Scientist: The target is a zinc ribbon domain-containing protein from Bacteroidota, possibly just one domain of it: MAEIPENNCPKCNKPTLSPYAKQCRYCGYSWHHLCVAQFKLNHVLQITVRKFFLIGQIIEGEIKEGQRIDLRMLGLNKKPKIEAIEFALYRQDKKAWEEIALGTDILTEDEKQYLKKIDLPKIIEIIS

The starting antibody Fv is: VH: EVQLVESGGGLVQPGGSLRLSCAASGFTFSSYGMHWVRQATGKGLEWVSGINVLGQTEYPDSVKGRFTISRENAKNSLYLQMNSLRAGDTAVYYCARDHQEFGAWNGGMDVWGQGTTVTVSS VL: DIQMTQSPSTLSASVGDRVTITCRASQSVNNYFAWYQQKPGKAPKLLIYKASNLHSGVPSRFSGSGSGTEFTLTISSLQPDDFATYYCKQYRYDDTFGQGTKVEIK

Computed backbone of the complex, before any changes:
């Protein structure tokens, strides 16, 4: 069962009306600048000797290690840090393309199983 | 110890069917792609099927429609169902693990079994 | 289908020789390319993946180079254990092996 995502104003800590809000209705603070990229999440994968990877494509912006993946739009109240950025070759029906793999460390086994079962693709945000 | 052991080879008549199995041990099977590769006596290697960690399958035109790769991750087992067999399918069949720094489909067959022999003869 | 052409088909060499095997792909495979060694009656062994990365446990006398359509396997000083057949393989698309290069004692 998906969590109800928390999204409080980073300045005054009062709640917003949705996980998507980027401006506080109480103090007026805006945090649109914290979103640095949009990432189309296509699938997730655990690699045994490495990390749990979120695999997809950059739709807009640029991504760097150390930024955070905002999972609140998927129903998880977590923002795991990007610990690795790698390329994965994907091929099907005589075609080939590369996707971007974002490695993370802090997800629990239950959270990983949740992400494996949700309907994808989804667009999520990368934040500073 | 990482191991792959093929079984199920044998003599079969043209038009017949045969099912090969590959038992995997010593590694997390579900985290790796798997392949079947064959080699006729005195000939080179020919890739005949692959299945990635997402369960997506691929086949060359020479076997597409006749061969079906599948896996049972709970049993650490890979399978190849071969139908409508022809004399040209006579070969040693190897299963191979896909050597990856990442779990998407990326050939790099780092562990191979010893092979099982399929002979298609009338 | 992509075609992989190895040359030479057979190579005679002495221990200590520098050996070079080439492989040409009919279209670009970037660096999704590997080299394998096979001895009679045995399964192949991976030598090189991603065109130039030495697989774990492979002696440093082996090296791979190239990208796109032309690739080279080099053995800097041939040893007795290196007499074998070598196969290239591309894996950008449906895995395709070359026909092999047999390295024989001169």
């Amino acid at each position: 069962m998906a969590e109800i995502p928390e999204n409080n104003c980073p300045k005054c800590n009062k709640p917003t009306l949705s996980p998507y809000a980027k401006q506080c209705r109480y103090c007026g603070y805006s945090w649109h600048h914290l979103c640095v990229a949009q990432f189309k999440l296509n699938h997730v994968l655990q690699i045994t000797v490495r990390k749990f990877f979120l695999i997809g494509q950059i739709i807009e912006g640029e991504i760097k290690e150390g930024q955070r993946i905002d999972l609140r739009m998927l129903g998880l109240n977590k923002k795991p840090k990007i610990e690795a950025i790698e390329f994965a070759l994907y091929r099907q029906d005589k075609k080939a393309w590369e996707e971007i793999a974002l490695g993370t460390d802090i997800l629990t086994e239950d959270e990983k199983q949740y992400l494996k079962k949700i309907d994808l693709p989804k667009i999520i945000e990368i934040i500073s | 110890e990482v191991q792959l052991v093929e079984s199920g080879g044998g003599l079969v008549q043209p038009g017949g069917s045969l099912r090969l199995s590959c038992a995997a041990s010593g590694f997390t099977f579900s985290s790796y792609g798997m392949h079947w590769v064959r080699q006729a006596t005195g000939k080179g290697l020919e890739w005949v099927s692959g299945i990635n960690v997402l369960g997506q399958t691929e086949y060359p035109d020479s076997v597409k429609g006749r061969f079906t790769i599948s896996r049972e991750n709970a049993k650490n087992s890979l399978y190849l169902q071969m139908n409508s067999l022809r004399a040209g399918d006579t070969a040693v069949y190897y299963c191979a693990r896909d050597h990856q720094e990442f779990g998407a489909w990326n050939g790099g067959m780092d562990v191979w079994g010893q092979g099982t022999t399929v002979t298609v003869s009338s | 289908d992509i075609q992989m052409t190895q040359s030479p088909s057979t190579l005679s060499a002495s221990v200590g020789d520098r050996v070079t095997i080439t492989c040409r792909a009919s279209q670009s495979v970037n660096n999704y390319f590997a080299w394998y060694q096979q001895k009679p009656g045995k399964a192949p062994k991976l030598l090189i993946y991603k065109a130039s990365n030495l697989h774990s446990g492979v002696p440093s006398r082996f090296s791979g180079s190239g990208s796109g359509t032309e690739f080279t396997l080099t053995i800097s000083s041939l040893q007795p254990d290196d007499f074998a057949t070598y196969y290239c393989k591309q894996y950008r698309y449906d895995d395709t092996f070359g026909q092999g290069t047999k390295v024989e004692i001169k």

The structures and the changes in binding all come from a computational model, and none is measured.

Numbering sequentially along each chain, the first round puts phenylalanine in place of VH Trp105, in CDR-H3. What happens?

Colleague: It ranks better and becomes the working design. The tryptophan lay against target Arg91 and made a backbone-to-backbone hydrogen bond with target Leu89. The phenylalanine has no lasting contact, and VH Ala104 also leaves target Ala88. A smaller ring may let the loop settle more easily, but the contacts don't explain the gain.

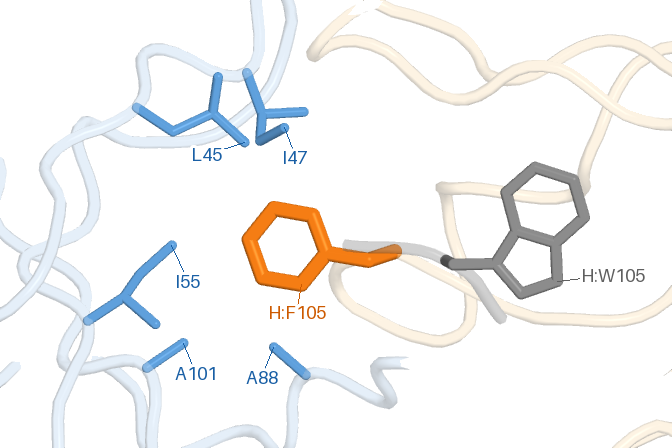
Phenylalanine in place of VH Trp105 near target Leu45, Ile47 and Ala88, with the old binder laid onto the new pose, the old side chain gray, the new one orange and target residues blue. In every panel, a dashed line is a polar contact in that particular model; some don't hold up in repeat predictions, and the text doesn't count them.

Scientist: What about leucine in place of VL Tyr32, in CDR-L1?

Colleague: The ranking is about level, so the tyrosine stays. It rests on target Leu89 and Glu98 and hydrogen-bonds to that glutamate. Leucine keeps only the Leu89 contact, and VH Asn106 loses its bond to the Leu89 backbone. Nonpolar packing seems to be enough here.

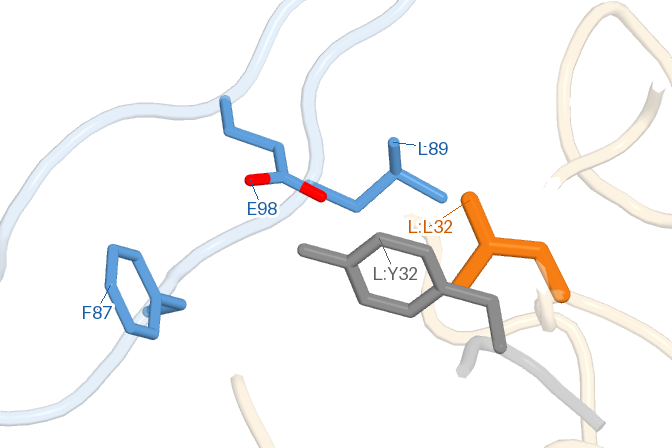
Leucine in place of VL Tyr32, with target Phe87, Leu89 and Glu98.

Scientist: And asparagine in place of VL Asp94, in CDR-L3?

Colleague: There is no real predicted change, and the substitution isn't kept. Both side chains only graze target Arg91, so the negative charge probably does little in this pose.

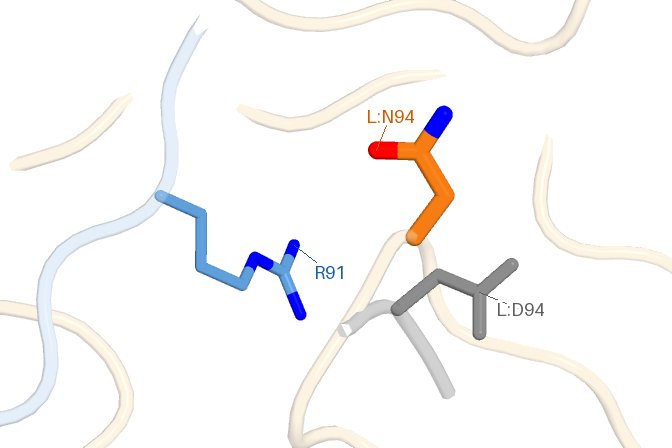
Asparagine in place of VL Asp94, with target Arg91.

Scientist: Suppose it's glutamate in place of VL Asp94.

Colleague: That scores about the same too, so aspartate remains. The longer side chain reaches target Lys94 for a salt bridge. VH Glu101 also pairs with target Arg50, and VH Ala104 gains a backbone bond with target Leu89. Exposed charge pairs often barely repay the cost of shedding water, which may be why these additions bring no advantage.

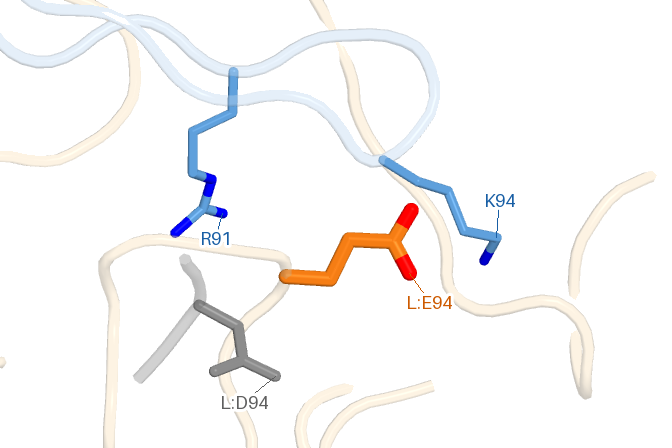
Glutamate in place of VL Asp94, with target Arg91 and Lys94.

Scientist: The next round changes VH's CDR-H3: threonine in place of Glu101, phenylalanine in place of Gly103, proline in place of Ala104 and aspartate in place of Asn106. How does it fare?

Colleague: It comes out roughly even, and the working design stands. Positions 101, 103 and 104 had no persistent contacts. Now VH Phe103 covers a hydrophobic patch of target Leu45, Ile47, Ile55, Ala88 and Ala101, VH Pro104 meets target Ala88 and Tyr90, and VH Thr101 brushes target Arg50. But VH Asp106 gives up the asparagine's packing and hydrogen bond with target Leu89. Gains and losses may cancel, though their shares can't be separated.

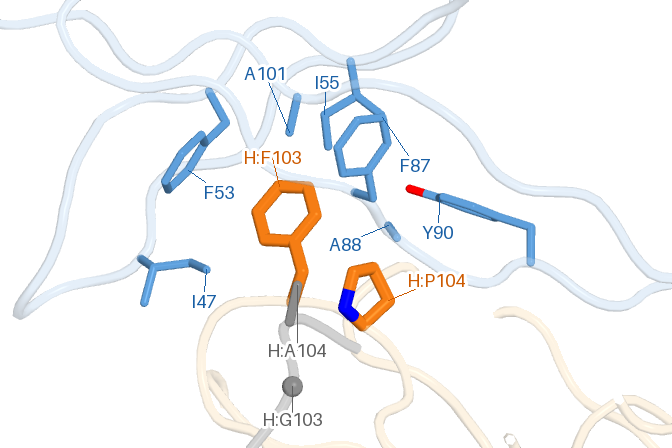
Phenylalanine in place of VH Gly103 and proline in place of VH Ala104 near target Ile47, Ile55, Ala88 and Tyr90, with the old binder laid onto the new pose.

Scientist: What does arginine in place of VH Ser31, in CDR-H1, do?

Colleague: It gives a predicted loss and is dropped. Serine hydrogen-bonds to target Thr48, whereas arginine lies against target Ile47 without that bond. The missing bond is a plausible cause, and a positive charge may also be unwelcome near target Arg50.

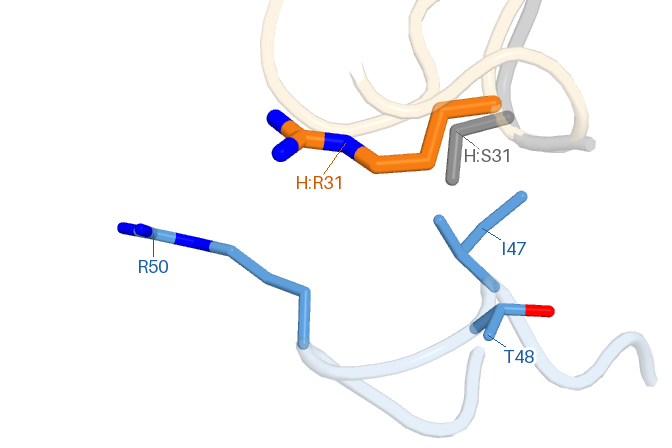
Arginine in place of VH Ser31 near target Ile47, Thr48 and Arg50, with the old binder laid onto the new pose.

Scientist: Now take arginine in place of VH Leu54 and leucine in place of VH Glu58, both in CDR-H2, with arginine in place of VL Tyr91 and phenylalanine in place of VL Asp94.

Colleague: That ranks far worse, and none of it is kept. The model can't place this binder reliably, so only the old contacts can be described. VH Glu58 formed a salt bridge with target Arg91, and VL Tyr91 bound the same arginine through a backbone hydrogen bond. VH Leu54 and VL Asp94 only skimmed target Tyr90 and Arg91, respectively. Removing an acid and adding a positive charge around that arginine could be costly, but no substitution is isolated.

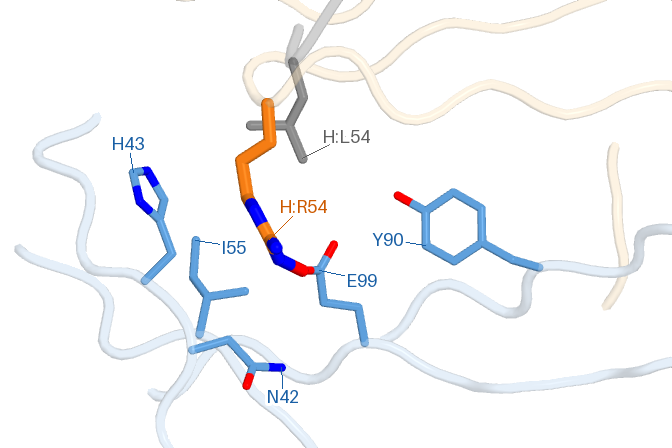
Arginine in place of VH Leu54, with target Asn42, His43, Ile55 and Tyr90.

Scientist: How about valine in place of VH Thr28, isoleucine in place of VH Glu58, histidine in place of VL Tyr32 and proline in place of VL Tyr91?

Colleague: The result is a large predicted loss, again without a trustworthy pose, so the set is discarded. VH Thr28, in CDR-H1, had only slight contact with target Thr48, while VL Tyr32 held target Leu89 and Glu98. Isoleucine can't make the salt bridge to target Arg91, and proline may distort the backbone that bonded to it. This set and the previous one both alter VH Glu58 and VL Tyr91, which casts suspicion on them without proving either responsible.

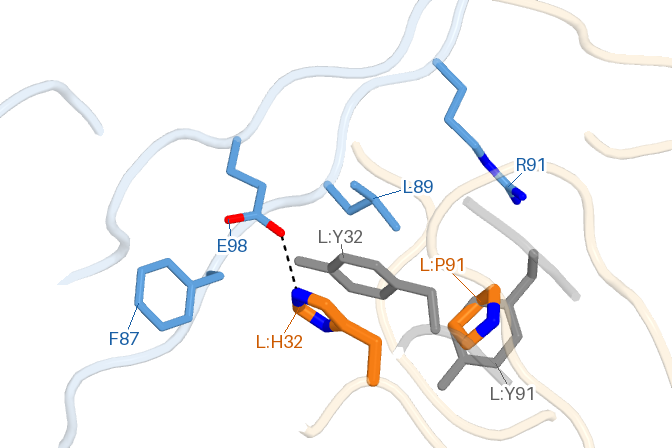
Histidine in place of VL Tyr32 and proline in place of VL Tyr91, with target Leu89, Arg91 and Glu98.

Scientist: And glutamate in place of VH Ser31?

Colleague: It scores above the working design and replaces it. Serine simply bonded to target Thr48. Glutamate hydrogen-bonds to both the side chain and backbone of that threonine, and lies along target Gln46, Ile47 and Thr48. Its reach and its hydrogen-bond-accepting carboxylate seem to suit this loop, enough to outweigh VH Asn106 losing its bond to the target Leu89 backbone.

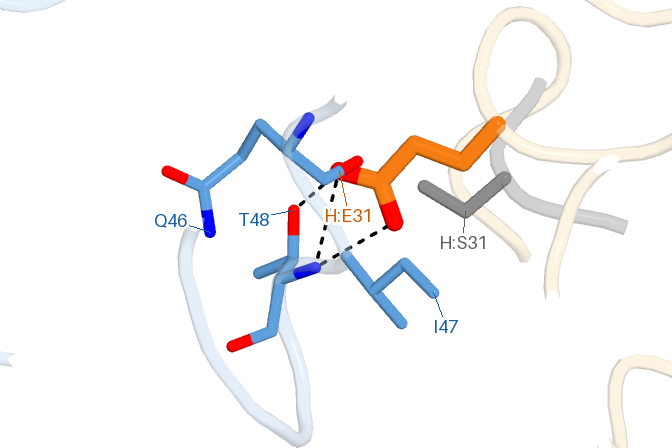
Glutamate in place of VH Ser31, with target Gln46, Ile47 and Thr48.

Scientist: What comes of tyrosine in place of VL Arg92, in CDR-L3?

Colleague: It ranks worse, so arginine stays. The arginine only lightly touched target Leu89, Arg91 and Ala96, and the ring sits properly against Leu89 and Ala96. However, VL Tyr93 loses target Ala96, VH Phe102 loses target Ile55, and the salt bridge to target Lys94 passes from VH framework Asp61 to VL Asp94. The local improvement apparently costs more elsewhere.

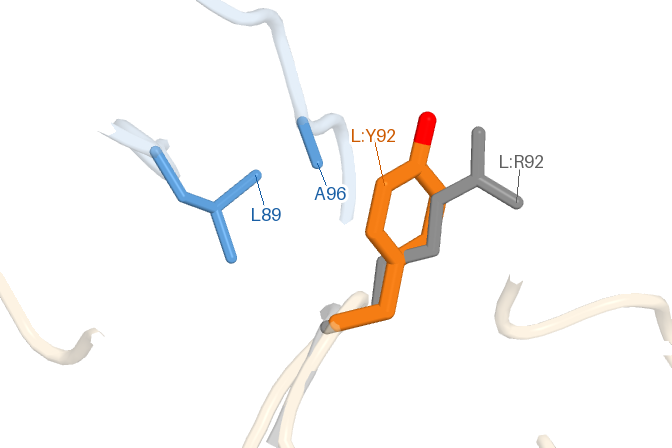
Tyrosine in place of VL Arg92, with target Leu89 and Ala96.

Scientist: Then consider tyrosine in place of VH Val53, methionine in place of VH Leu54 and serine in place of VH Gly103, together with tyrosine in place of VL Arg92.

Colleague: This brings a predicted gain and becomes the working design. In CDR-H2, Tyr53 keeps valine's contact with target Leu45 and adds packing and a hydrogen bond with target Tyr90. VH Met54 keeps leucine's contact with target His43 and also reaches Tyr90. VH Gly103 only skimmed target Leu45 and Ile47, but the serine pairs backbone to backbone with target Phe87. VL Tyr92 again covers target Leu89 and Ala96, displacing VL Tyr93 from the latter.

The pose shifts as well. VH Gln100 trades target Ile47 for a hydrogen bond to target Arg91, VH Glu101 pairs with the target Leu89 backbone, VH Phe105 meets Ile47, and VH Ala104 leaves Tyr90. CDR-H3 thus lies along the edge of a target strand, which may underlie the gain. No single substitution earns the credit, though VL Tyr92 alone was a loss, suggesting that it is either context-dependent or carried by the others.

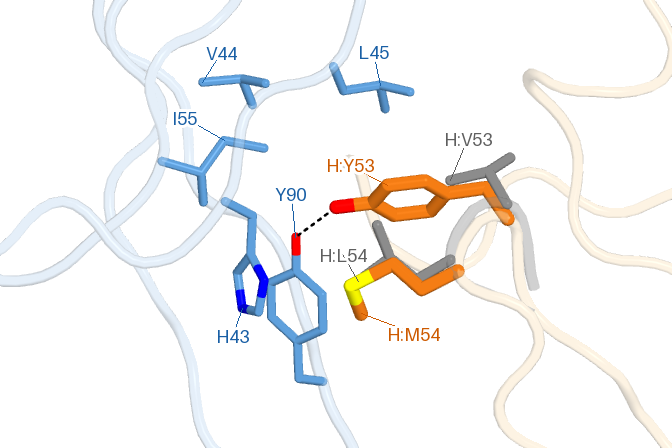
Tyrosine in place of VH Val53 and methionine in place of VH Leu54, with target His43, Leu45 and Tyr90.

Scientist: What about arginine in place of VL Asp95, in CDR-L3?

Colleague: It scores far below the working design and is set aside. The salt bridge with target Arg91 gives way to positive charges close together. The pose moves, and although VL Tyr93 gains a backbone bond to Arg91, the hydrogen bonds from VH Gln100, Glu101 and Ser103 disappear. Repulsion at this spot probably unseats CDR-H3 too.

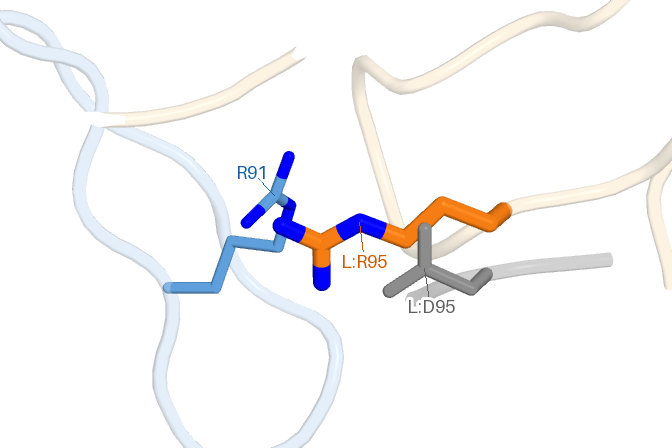
Arginine in place of VL Asp95, with target Arg91.

Scientist: Next come glutamate in place of VH His35, leucine in place of VH Phe102, valine in place of VH Ser103 and tryptophan in place of VL Asp95.

Colleague: They rank far worse and aren't carried forward. VH Phe102 covered target Leu45, Ile47, Phe53, Ile55 and Ala101, while leucine merely brushes target Phe87 and Leu89. VH Val103 keeps the backbone bond to Phe87 and takes over part of the patch, touching target Phe53, Ile55, Glu86 and Ala101. VL Trp95 forfeits the salt bridge and only grazes target Arg91, and VH Glu35, in CDR-H1, loses the histidine's faint contact there. The VH Gln100 and Glu101 bonds go, as does the VH Phe105 contact with Ile47. Losing the aromatic anchor and the acid are both plausible causes.

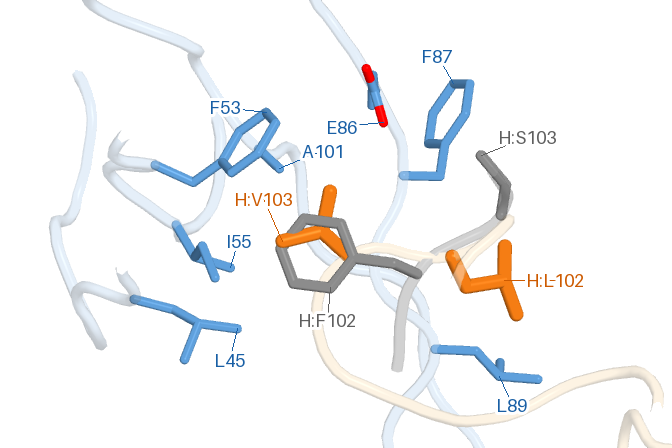
Leucine in place of VH Phe102 and valine in place of VH Ser103, with target Leu45, Phe53, Ile55 and Phe87.

Scientist: And glutamate in place of VL Tyr32?

Colleague: That is a large predicted loss, so tyrosine is retained. Glutamate still touches target Leu89 but loses target Glu98. VH Phe102 picks up target Glu86, while the VH Gln100, Glu101 and Ser103 bonds vanish. Leucine also lost Glu98 without penalty, albeit in an earlier design, so the likelier problem is an acid near another acid and a nonpolar side chain.

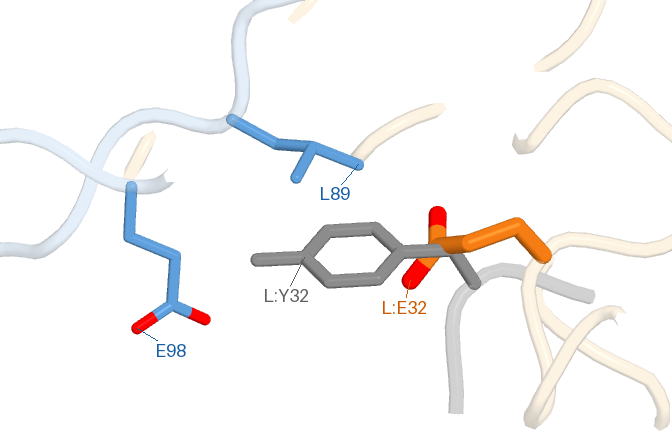
Glutamate in place of VL Tyr32, with target Leu89 and Glu98.

Scientist: How does tryptophan in place of VL Asp94 do?

Colleague: It scores below the working design and is dropped. Both residues make a backbone hydrogen bond to target Arg91, and tryptophan adds packing against target Lys94, so the contacts don't account for the loss. Since asparagine and glutamate were tolerated earlier, this site may prefer a smaller, polar residue.

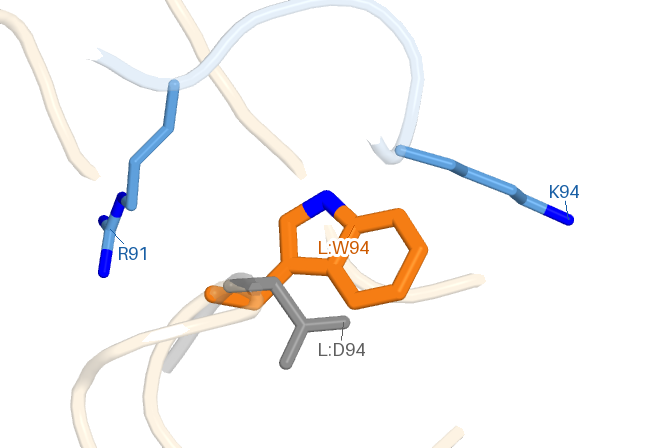
Tryptophan in place of VL Asp94, with target Arg91 and Lys94.

Scientist: What about asparagine in place of VH Glu31?

Colleague: It ranks far worse, and glutamate stays. Shorter and uncharged, asparagine hardly reaches target Gln46 and Thr48. VH Glu101 takes over the Thr48 bonds and the target Ile47 contact but abandons its backbone pairing with target Leu89. VH Gln100 also loses target Arg91, and VH Phe102 loses target Ala101. The Thr48 loop seems to attract a carboxylate, and supplying it from CDR-H3 may pull that loop out of position.

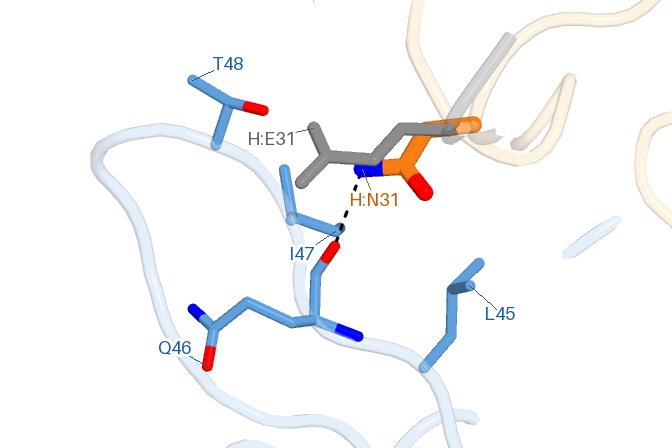
Asparagine in place of VH Glu31, with target Gln46, Ile47 and Thr48.

Scientist: Which design is best overall?

Colleague: The one carrying VH Glu31, Tyr53, Met54, Ser103 and Phe105 with VL Tyr92. It ranks far better than the start, and its predicted interface is moderately confident. Its sequence is: VH: EVQLVESGGGLVQPGGSLRLSCAASGFTFSEYGMHWVRQATGKGLEWVSGINYMGQTEYPDSVKGRFTISRENAKNSLYLQMNSLRAGDTAVYYCARDHQEFSAFNGGMDVWGQGTTVTVSS VL: DIQMTQSPSTLSASVGDRVTITCRASQSVNNYFAWYQQKPGKAPKLLIYKASNLHSGVPSRFSGSGSGTEFTLTISSLQPDDFATYYCKQYYYDDTFGQGTKVEIK

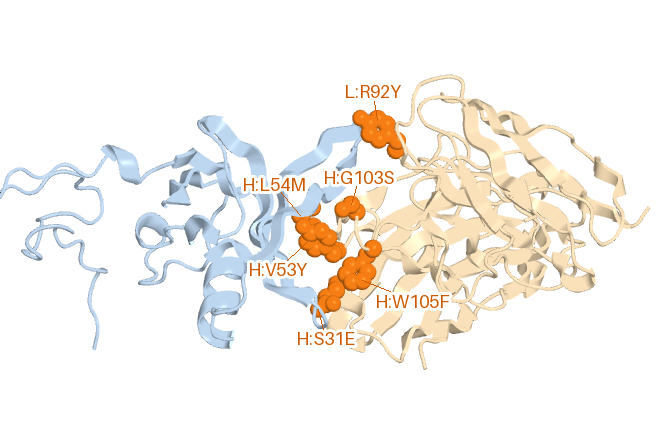
The whole final complex, with the target pale blue, the binder pale orange and side chains that differ from the start as orange spheres.

Scientist: So what does this target want from a binder?

Colleague: The predictions favor acids around target Arg91, at VL 95 and probably VH 58, and a glutamate at VH 31 to grip the Thr48 loop. They favor a large hydrophobic side chain, here VH Phe102, on the target's Leu45, Ile47, Phe53, Ile55 and Ala101 patch, with the neighbouring CDR-H3 backbone paired to target Phe87 and Leu89. Tyrosine at VH 53 and methionine at VH 54 suit target Tyr90, though they were only tried as part of a set. Phenylalanine is preferred to tryptophan at VH 105, and VL 32 needs an uncharged side chain that can rest on target Leu89.

They disfavor positive charge beside target Arg91, an acid facing target Glu98, arginine or asparagine at VH 31, and tryptophan at VL 94. An added contact is no guarantee of better predicted binding, especially when it disturbs the rest of the interface.